User: What chemical problem does this site on the TfoX N-terminal domain-containing protein from Gemmatimonas pose for an antibody Fv?

Target: MGSSQDYVDFVTERIALGARLTTRKMFGEYALYLDGKVLVLICDNSVFLKPLPANAALATGLPQGSPYPGAKAHWVLDELLEDRDRLQEILQVTADALPAPKPKTQKAAKTSKAANTKTAKTAKTSKTAKVAPKRRKP

Starting design: VH: EVQLVESGGGLVQPGGSLRLSCAASGFTVSSYAMHWVRQAPGKGLEWVASIKPGYGNTYYADSVKGRFTISADTSKNTAYLQMNSLRAEDTAVYYCARSVSPDYSRRGMGYWGQGTLVTVSS VL: DIQMTQSPSSLSASVGDRVTITCRASQSVSSYLAWYQQKPGKAPKLLIYSASTLQSGVPSRFSGSRSGTDFTLTISSLQPEDFATYYCQQSFRRPWTFGQGTKVEIK

In silico complex, binder last:
């Protein structure tokens, strides 16, 4: 387990976007966020980028693979760890195409619960406001 | 007991193709990462390819990328290495190997077959 | 790519000797380092993974350690069946790479 953190540290140093990058550990693997938007999963010392129409052209030539059983195919960025300019470009393009982080979360999470969809938890989200004037806090 | 038995090696001309098989017993091939490692005569070990358990992500050494394909067939409990556009430098004993742990392919290759010789020569 | 450099390339030793083999990675591989033993005409056999964890069934005279990017395999008291070639291998980043091997011969 500690070894997985070392790989994550290596990847974030290769990307070199400083404080704009954050990570969260999830079920023994890691999610990587750029400017609060989750776009990469790091699993078994491999780097998986969410596939979006916006990043398909920049991903030309990269292999695809699933980060975990049942996941849809993702772009595998392992080869780009030696090509910082292309790595930063594809990550930026991907982040630009993702929705803004949810208001009550400092970093975007996908999810489920609150949401559920999260519904939107958030959207919190699901309460029927009473018209009233409710001066309630929640 | 875990066993791996390679087959399909032989003599082939440059530019030819060959498919290696790795018959597995004592475990289900799709539950563990499977690997091919080769050793040229008198030389050291070189990692060639890996396939991860389950959904089957594949990885290749640069020297074989685009020419070799690793795969697994769960119904036959066998892993394969399809080798196309063979070159003299592909001459080696080819070993198949299984990872130690189903959860972590990076914990070394704990089980190995006996190897099969591929000779690429005119 | 991460280059793994073993030393020495070969050594001669007697039964009962303490044997030390080192492996240096060209960059950090964390603890993603395995050691293999190979006898002529045979497949490699895993001895140690994760730098220091002994594989099941491997005698306790084998041990592994890490200091930064330097890794050491130690055989505390060499036995006749230990004359072989030893390889280190990193699995931190693909492509996975092996050291060039260290041959341990009988003196």
């Amino acid at each position: 387990m500690g070894s997985s953190q070392d790989y994550v540290d290596f990847v974030t140093e290769r990307i070199a976007l400083g404080a704009r990058l954050t990570t969260r550990k999830m079920f023994g693997e890691y999610a990587l966020y750029l400017d609060g938007k989750v776009l990469v999963l790091i699993c078994d010392n491999s780097v998986f980028l969410k596939p979006l129409p916006a990043n398909a052209a920049l991903a030309t030539g990269l292999p695809q693979g699933s980060p975990y059983p049942g996941a849809k195919a993702h772009w595998v960025l392992d080869e780009l760890l030696e090509d910082r300019d292309r790595l930063q470009e594809i990550l930026q393009v991907t982040a630009d195409a993702l929705p803004a982080p949810k208001p009550k979360t400092q970093k975007a999470a996908k999810t489920s619960k609150a949401a559920n969809t999260k519904t939107a938890k958030t959207a919190k989200t699901s309460k029927t406001a009473k018209v009233a004037p409710k001066r309630r806090k929640p | 007991e875990v066993q791996l038995v390679e087959s399909g090696g032989g003599l082939v001309q440059p530019g030819g193709s060959l498919r290696l098989s790795c018959a597995a017993s004592g475990f289900t091939v799709s539950s563990y990462a499977m690997h091919w490692v080769r050793q040229a005569p008198g030389k050291g070990l070189e990692w060639v390819a890996s396939i991860k358990p389950g959904y089957g992500n594949t990885y290749y050494a640069d020297s074989v990328k685009g020419r070799f394909t690793i795969s697994a067939d769960t119904s036959k409990n066998t892993a394969y290495l399809q080798m196309n556009s063979l070159r003299a430098e592909d001459t080696a004993v080819y070993y198949c190997a299984r990872s130690v742990s189903p959860d972590y392919s990076r914990r070394g290759m704990g089980y190995w077959g006996q190897g099969t010789l591929v000779t690429v020569s005119s | 790519d991460i280059q793994m450099t073993q030393s020495p390339s070969s050594l001669s030793a007697s039964v009962g000797d303490r044997v030390t083999i080192t492996c240096r990675a060209s960059q950090s591989v964390s603890s993603y380092l395995a050691w293999y033993q190979q006898k002529p005409g045979k497949a490699p056999k895993l001895l140690i993974y994760s730098a220091s964890t002994l594989q099941s069934g491997v005698p306790s005279r084998f041990s592994g350690s890490r200091s930064g990017t330097d890794f050491t395999l130690t055989i505390s008291s060499l036995q006749p069946e230990d004359f072989a070639t030893y390889y280190c291998q990193q699995s931190f980043r693909r492509p996975w790479t092996f050291g060039q091997g260290t041959k341990v011969e009988i003196k």

Model: The site mixes acidic side chains, exposed loop backbone and aromatic rings, so a binder must satisfy polar groups while covering nonpolar surface. All structures and binding effects here are computed, not measured. Numbering is sequential along each chain.

User: What does mutating VH glycine 54 to aspartate do?

Model: The design ranks below the start. This CDR-H2 glycine has no steady target contact, yet with aspartate no reliable pose emerges. The loop may need glycine's flexibility.

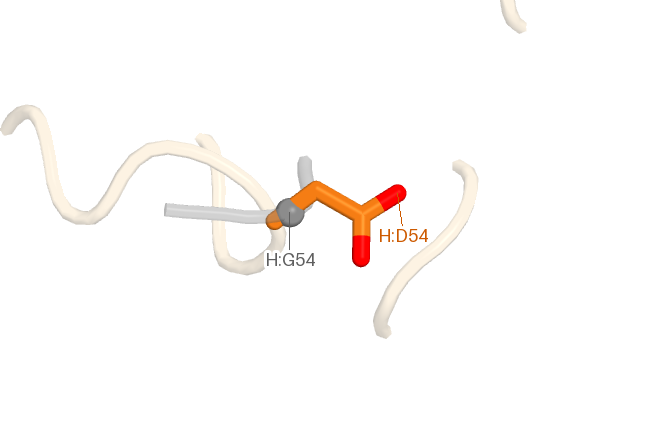
VH glycine 54 to aspartate, overlaid on the earlier pose, with old side chains gray, new ones orange and target residues blue, though none is near enough to appear here. Here and below, any dashes link polar atoms that lie close in one sampled model; the discussion ignores those that don't recur across predictions.

User: And VH asparagine 57 to glutamine?

Model: Predicted binding is weaker. The CDR-H2 asparagine lies against target Gly65 and Ser66 and hydrogen-bonds to the Ser66 backbone. Glutamine leaves the pose uncertain, perhaps because its amide reaches too far.

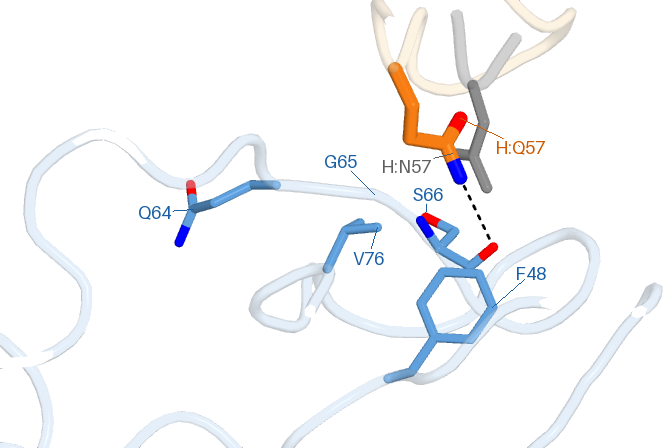
VH asparagine 57 to glutamine, near target Gly65 and Ser66.

User: What about VH tyrosine 55 to glycine?

Model: It ranks worse. The tyrosine rests against target Ser66, Tyr68 and Pro69 and hydrogen-bonds to the backbone of Ser66 and Pro67. Glycine has no side chain to cover that loop, and no dependable pose is found.

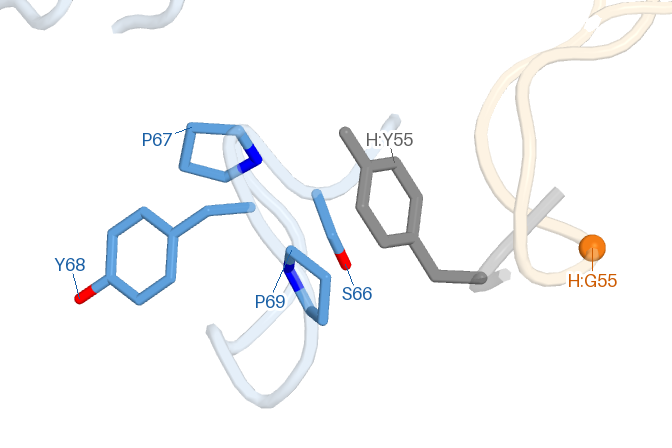
VH tyrosine 55 to glycine, overlaid on the earlier pose beside target Ser66 through Pro69.

User: How does VL tyrosine 32 to serine fare?

Model: This is expected to be a weaker binder. The CDR-L1 tyrosine packs against and hydrogen-bonds to target Asn45. With serine, the Fv cannot be placed with confidence.

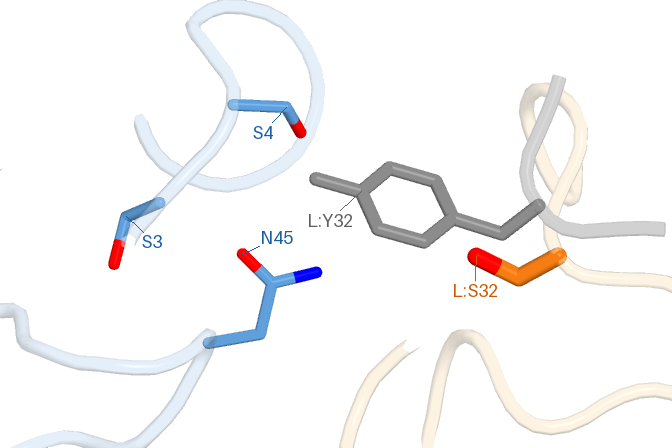
VL tyrosine 32 to serine, near target Ser3, Ser4 and Asn45.

User: And VH tyrosine 104 to threonine?

Model: It ranks higher and becomes the best design so far. The CDR-H3 tyrosine has no steady contact, while threonine grazes target Asp44. VH Ser105 gains a hydrogen bond to the Asp44 backbone, though VH Asn57 stops packing against target Ser66. A smaller side chain may let CDR-H3 settle closer.

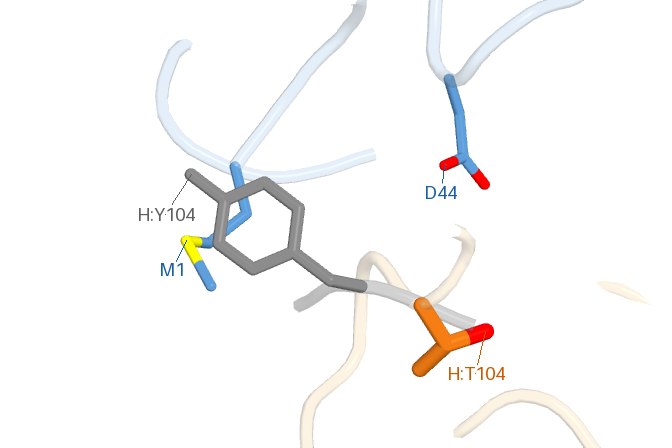
VH tyrosine 104 to threonine, near target Met1 and Asp44.

User: What happens with VL tyrosine 32 to aspartate?

Model: Predicted binding is stronger, so this mutation is kept too. Tyrosine now lies against target Ser4 and Asn45, whereas aspartate only brushes Asn45. VH Arg106 leaves target Met1, packs against Asn45 and hydrogen-bonds to the Gly2 backbone. Hydrogen bonds from VH Ser105 to the target's Asp44 backbone and from VL Arg94 to its Ser46 disappear. Since serine ranks lower in the earlier design, smallness alone seems insufficient; the negative charge may help position VH Arg106.

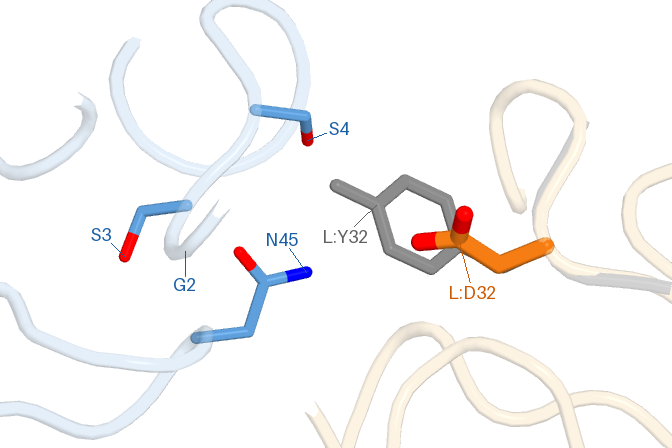
VL tyrosine 32 to aspartate, near target Gly2, Ser4 and Asn45.

User: And VL serine 30 to lysine?

Model: That ranks far below the best design so far. The CDR-L1 serine both touches and hydrogen-bonds to target Asp6. Lysine keeps only the packing and forms no salt bridge, suggesting that a short hydrogen-bond donor matters more than opposite charge.

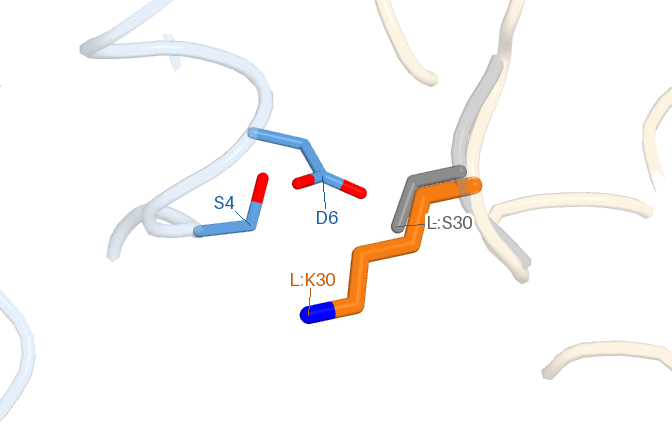
VL serine 30 to lysine, near target Ser4 and Asp6.

User: What about VH arginine 106 to proline?

Model: The design is predicted to bind more weakly. Arginine hydrogen-bonds to the target's Gly2 backbone and lies against Ser4 and Asn45. Proline, lacking that reach and any donor, scarcely meets Asn45.

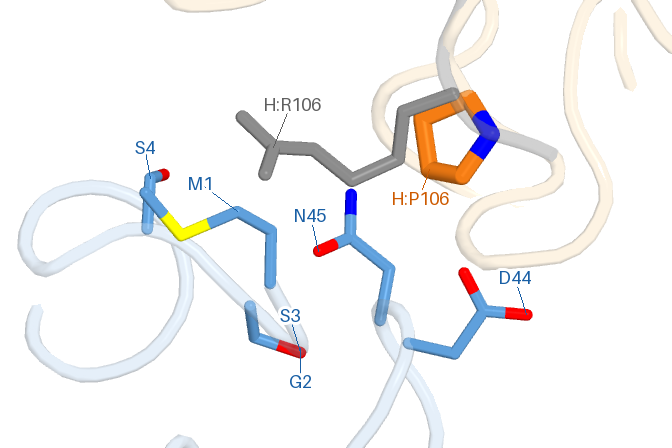
VH arginine 106 to proline, near target Gly2, Ser4 and Asn45.

User: And VH serine 105 to proline?

Model: It ranks lower. Serine hydrogen-bonds to target Asp44 through both backbone and side chain, while proline, with no amide hydrogen or hydroxyl, merely presses against it. VH Arg106 trades target Ser4 for a salt bridge with Asp44, and VL Gln27 meets target Phe10, apparently without compensating.

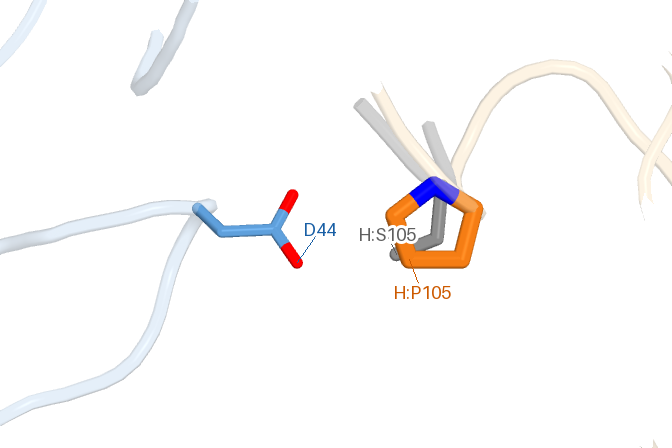
VH serine 105 to proline, beside target Asp44.

User: How about VH aspartate 103 to valine?

Model: A weaker binder is expected. Aspartate just grazes target Met1, and valine has no steady contact. VH Arg106 loses its hydrogen bond to the target's Gly2 backbone, so the aspartate may help organize CDR-H3.

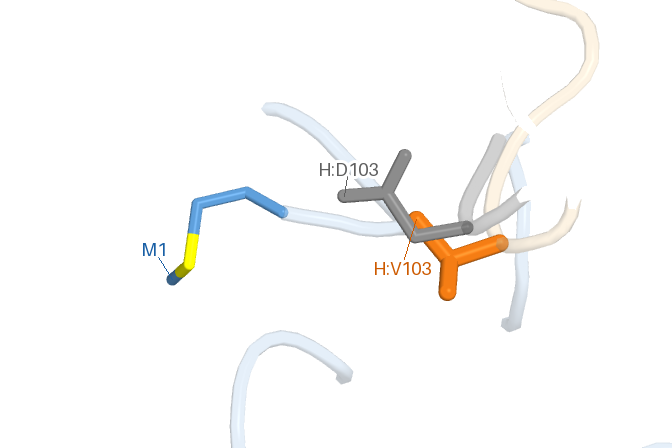
VH aspartate 103 to valine, near target Met1.

User: What does VL phenylalanine 92 to glutamine do?

Model: Predicted binding is much weaker. The CDR-L3 ring sits against target Asp6 and Tyr7. Glutamine keeps the Tyr7 contact and a backbone hydrogen bond to target Asn45, and adds a bond to Ser4, while VL Arg94 regains target Ser46. However, the salt bridges from VL Arg93 to target Glu82 and VL Arg94 to target Asp44 vanish, as does VH Ser105's backbone bond to Asp44. The ring may steady the wider interface.

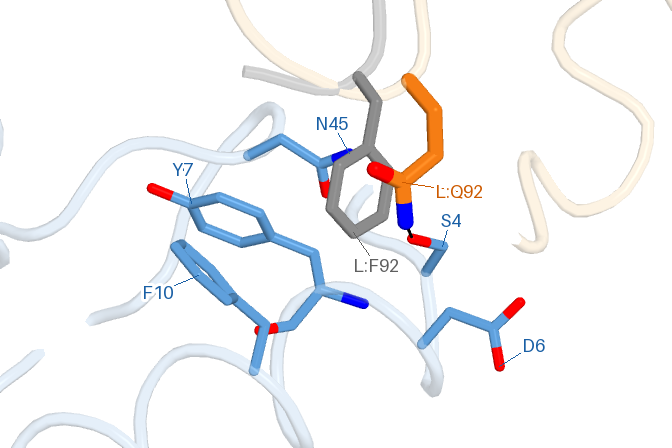
VL phenylalanine 92 to glutamine, near target Ser4, Asp6, Tyr7 and Asn45.

User: And VL phenylalanine 92 to lysine?

Model: It ranks far worse. No trustworthy pose remains, despite the acidic target Asp6 nearby. A flexible, charged chain probably cannot replace the ring's packing.

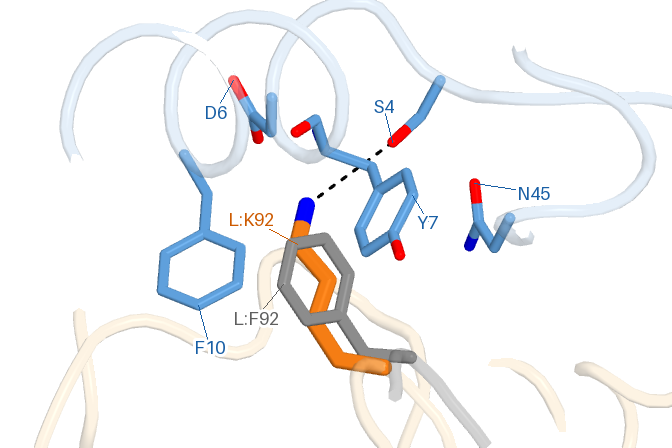
VL phenylalanine 92 to lysine, near target Asp6 and Tyr7.

User: What about VL arginine 94 to phenylalanine?

Model: This one is predicted to bind more weakly. The CDR-L3 arginine forms a salt bridge with target Asp44 and hydrogen-bonds to its backbone. Phenylalanine can do neither and only skims target Asp78. The pose shifts, with VH Lys52 bonding to the Asp44 backbone and VL Arg66 pairing with target Asp6, seemingly too little in exchange.

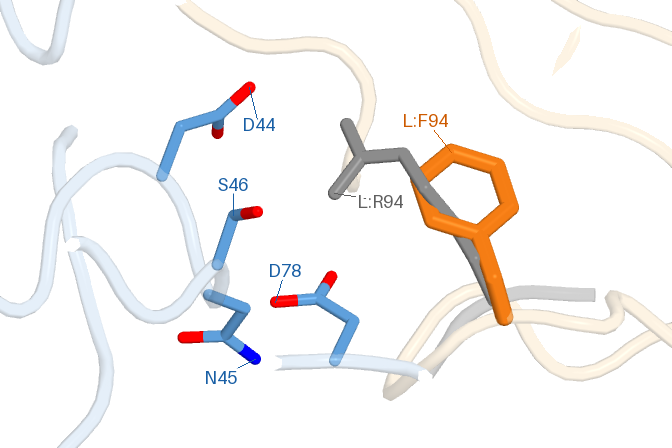
VL arginine 94 to phenylalanine, near target Asp44 and Asp78.

User: And VH proline 102 to glutamate?

Model: The design ranks better, and the mutation is carried forward. Neither residue at this CDR-H3 position touches the target steadily, so the contacts do not explain the gain.

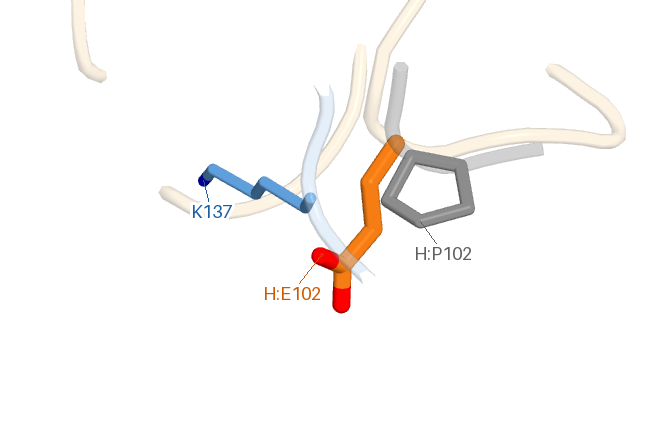
VH proline 102 to glutamate, with target Lys137.

User: How does VL phenylalanine 92 to valine fare?

Model: It is expected to be a far weaker binder. With the ring gone from target Asp6 and Tyr7, the pose becomes uncertain. Alongside glutamine and lysine, this suggests that the spot needs a broad, flat side chain, beyond simple hydrophobicity.

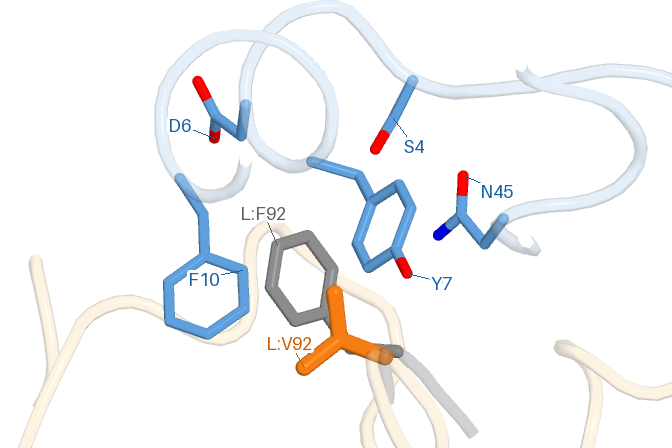
VL phenylalanine 92 to valine, near target Asp6 and Tyr7.

User: Which design is best overall, and what does this target want?

Model: The best combines VH tyrosine 104 to threonine, VL tyrosine 32 to aspartate and VH proline 102 to glutamate. It ranks far above the start, with a confidently predicted interface.

Final design: VH: EVQLVESGGGLVQPGGSLRLSCAASGFTVSSYAMHWVRQAPGKGLEWVASIKPGYGNTYYADSVKGRFTISADTSKNTAYLQMNSLRAEDTAVYYCARSVSEDTSRRGMGYWGQGTLVTVSS VL: DIQMTQSPSSLSASVGDRVTITCRASQSVSSDLAWYQQKPGKAPKLLIYSASTLQSGVPSRFSGSRSGTDFTLTISSLQPEDFATYYCQQSFRRPWTFGQGTKVEIK

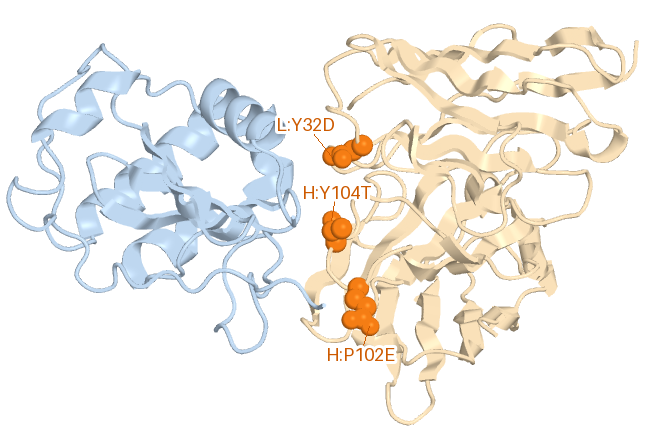
The final complex, target pale blue and binder pale orange, with side chains that differ from the start as orange spheres.

The predictions favor surrounding target Asp44 with positive charges, VH Lys52 and VL Arg94, and small hydroxyl donors, VH Thr104 and Ser105. They favor aromatic rings at VL 92, against target Asp6 and Tyr7, and at VH 55, against target Pro67 to Pro69. Short polar side chains suit VL 30 and VH 57, while VH Arg106 reaches the target's N-terminus and Asn45. Salt bridges from VL Arg93 to target Glu82 and VH Lys65 to target Glu79 also appear, though neither position is varied.

Acidic residues are favored at VL 32, VH 102 and VH 103, despite little direct contact. The predictions argue against replacing VH Gly54, putting proline at VH 105 or 106, removing either key ring, or adding lysine simply because a target acid lies nearby.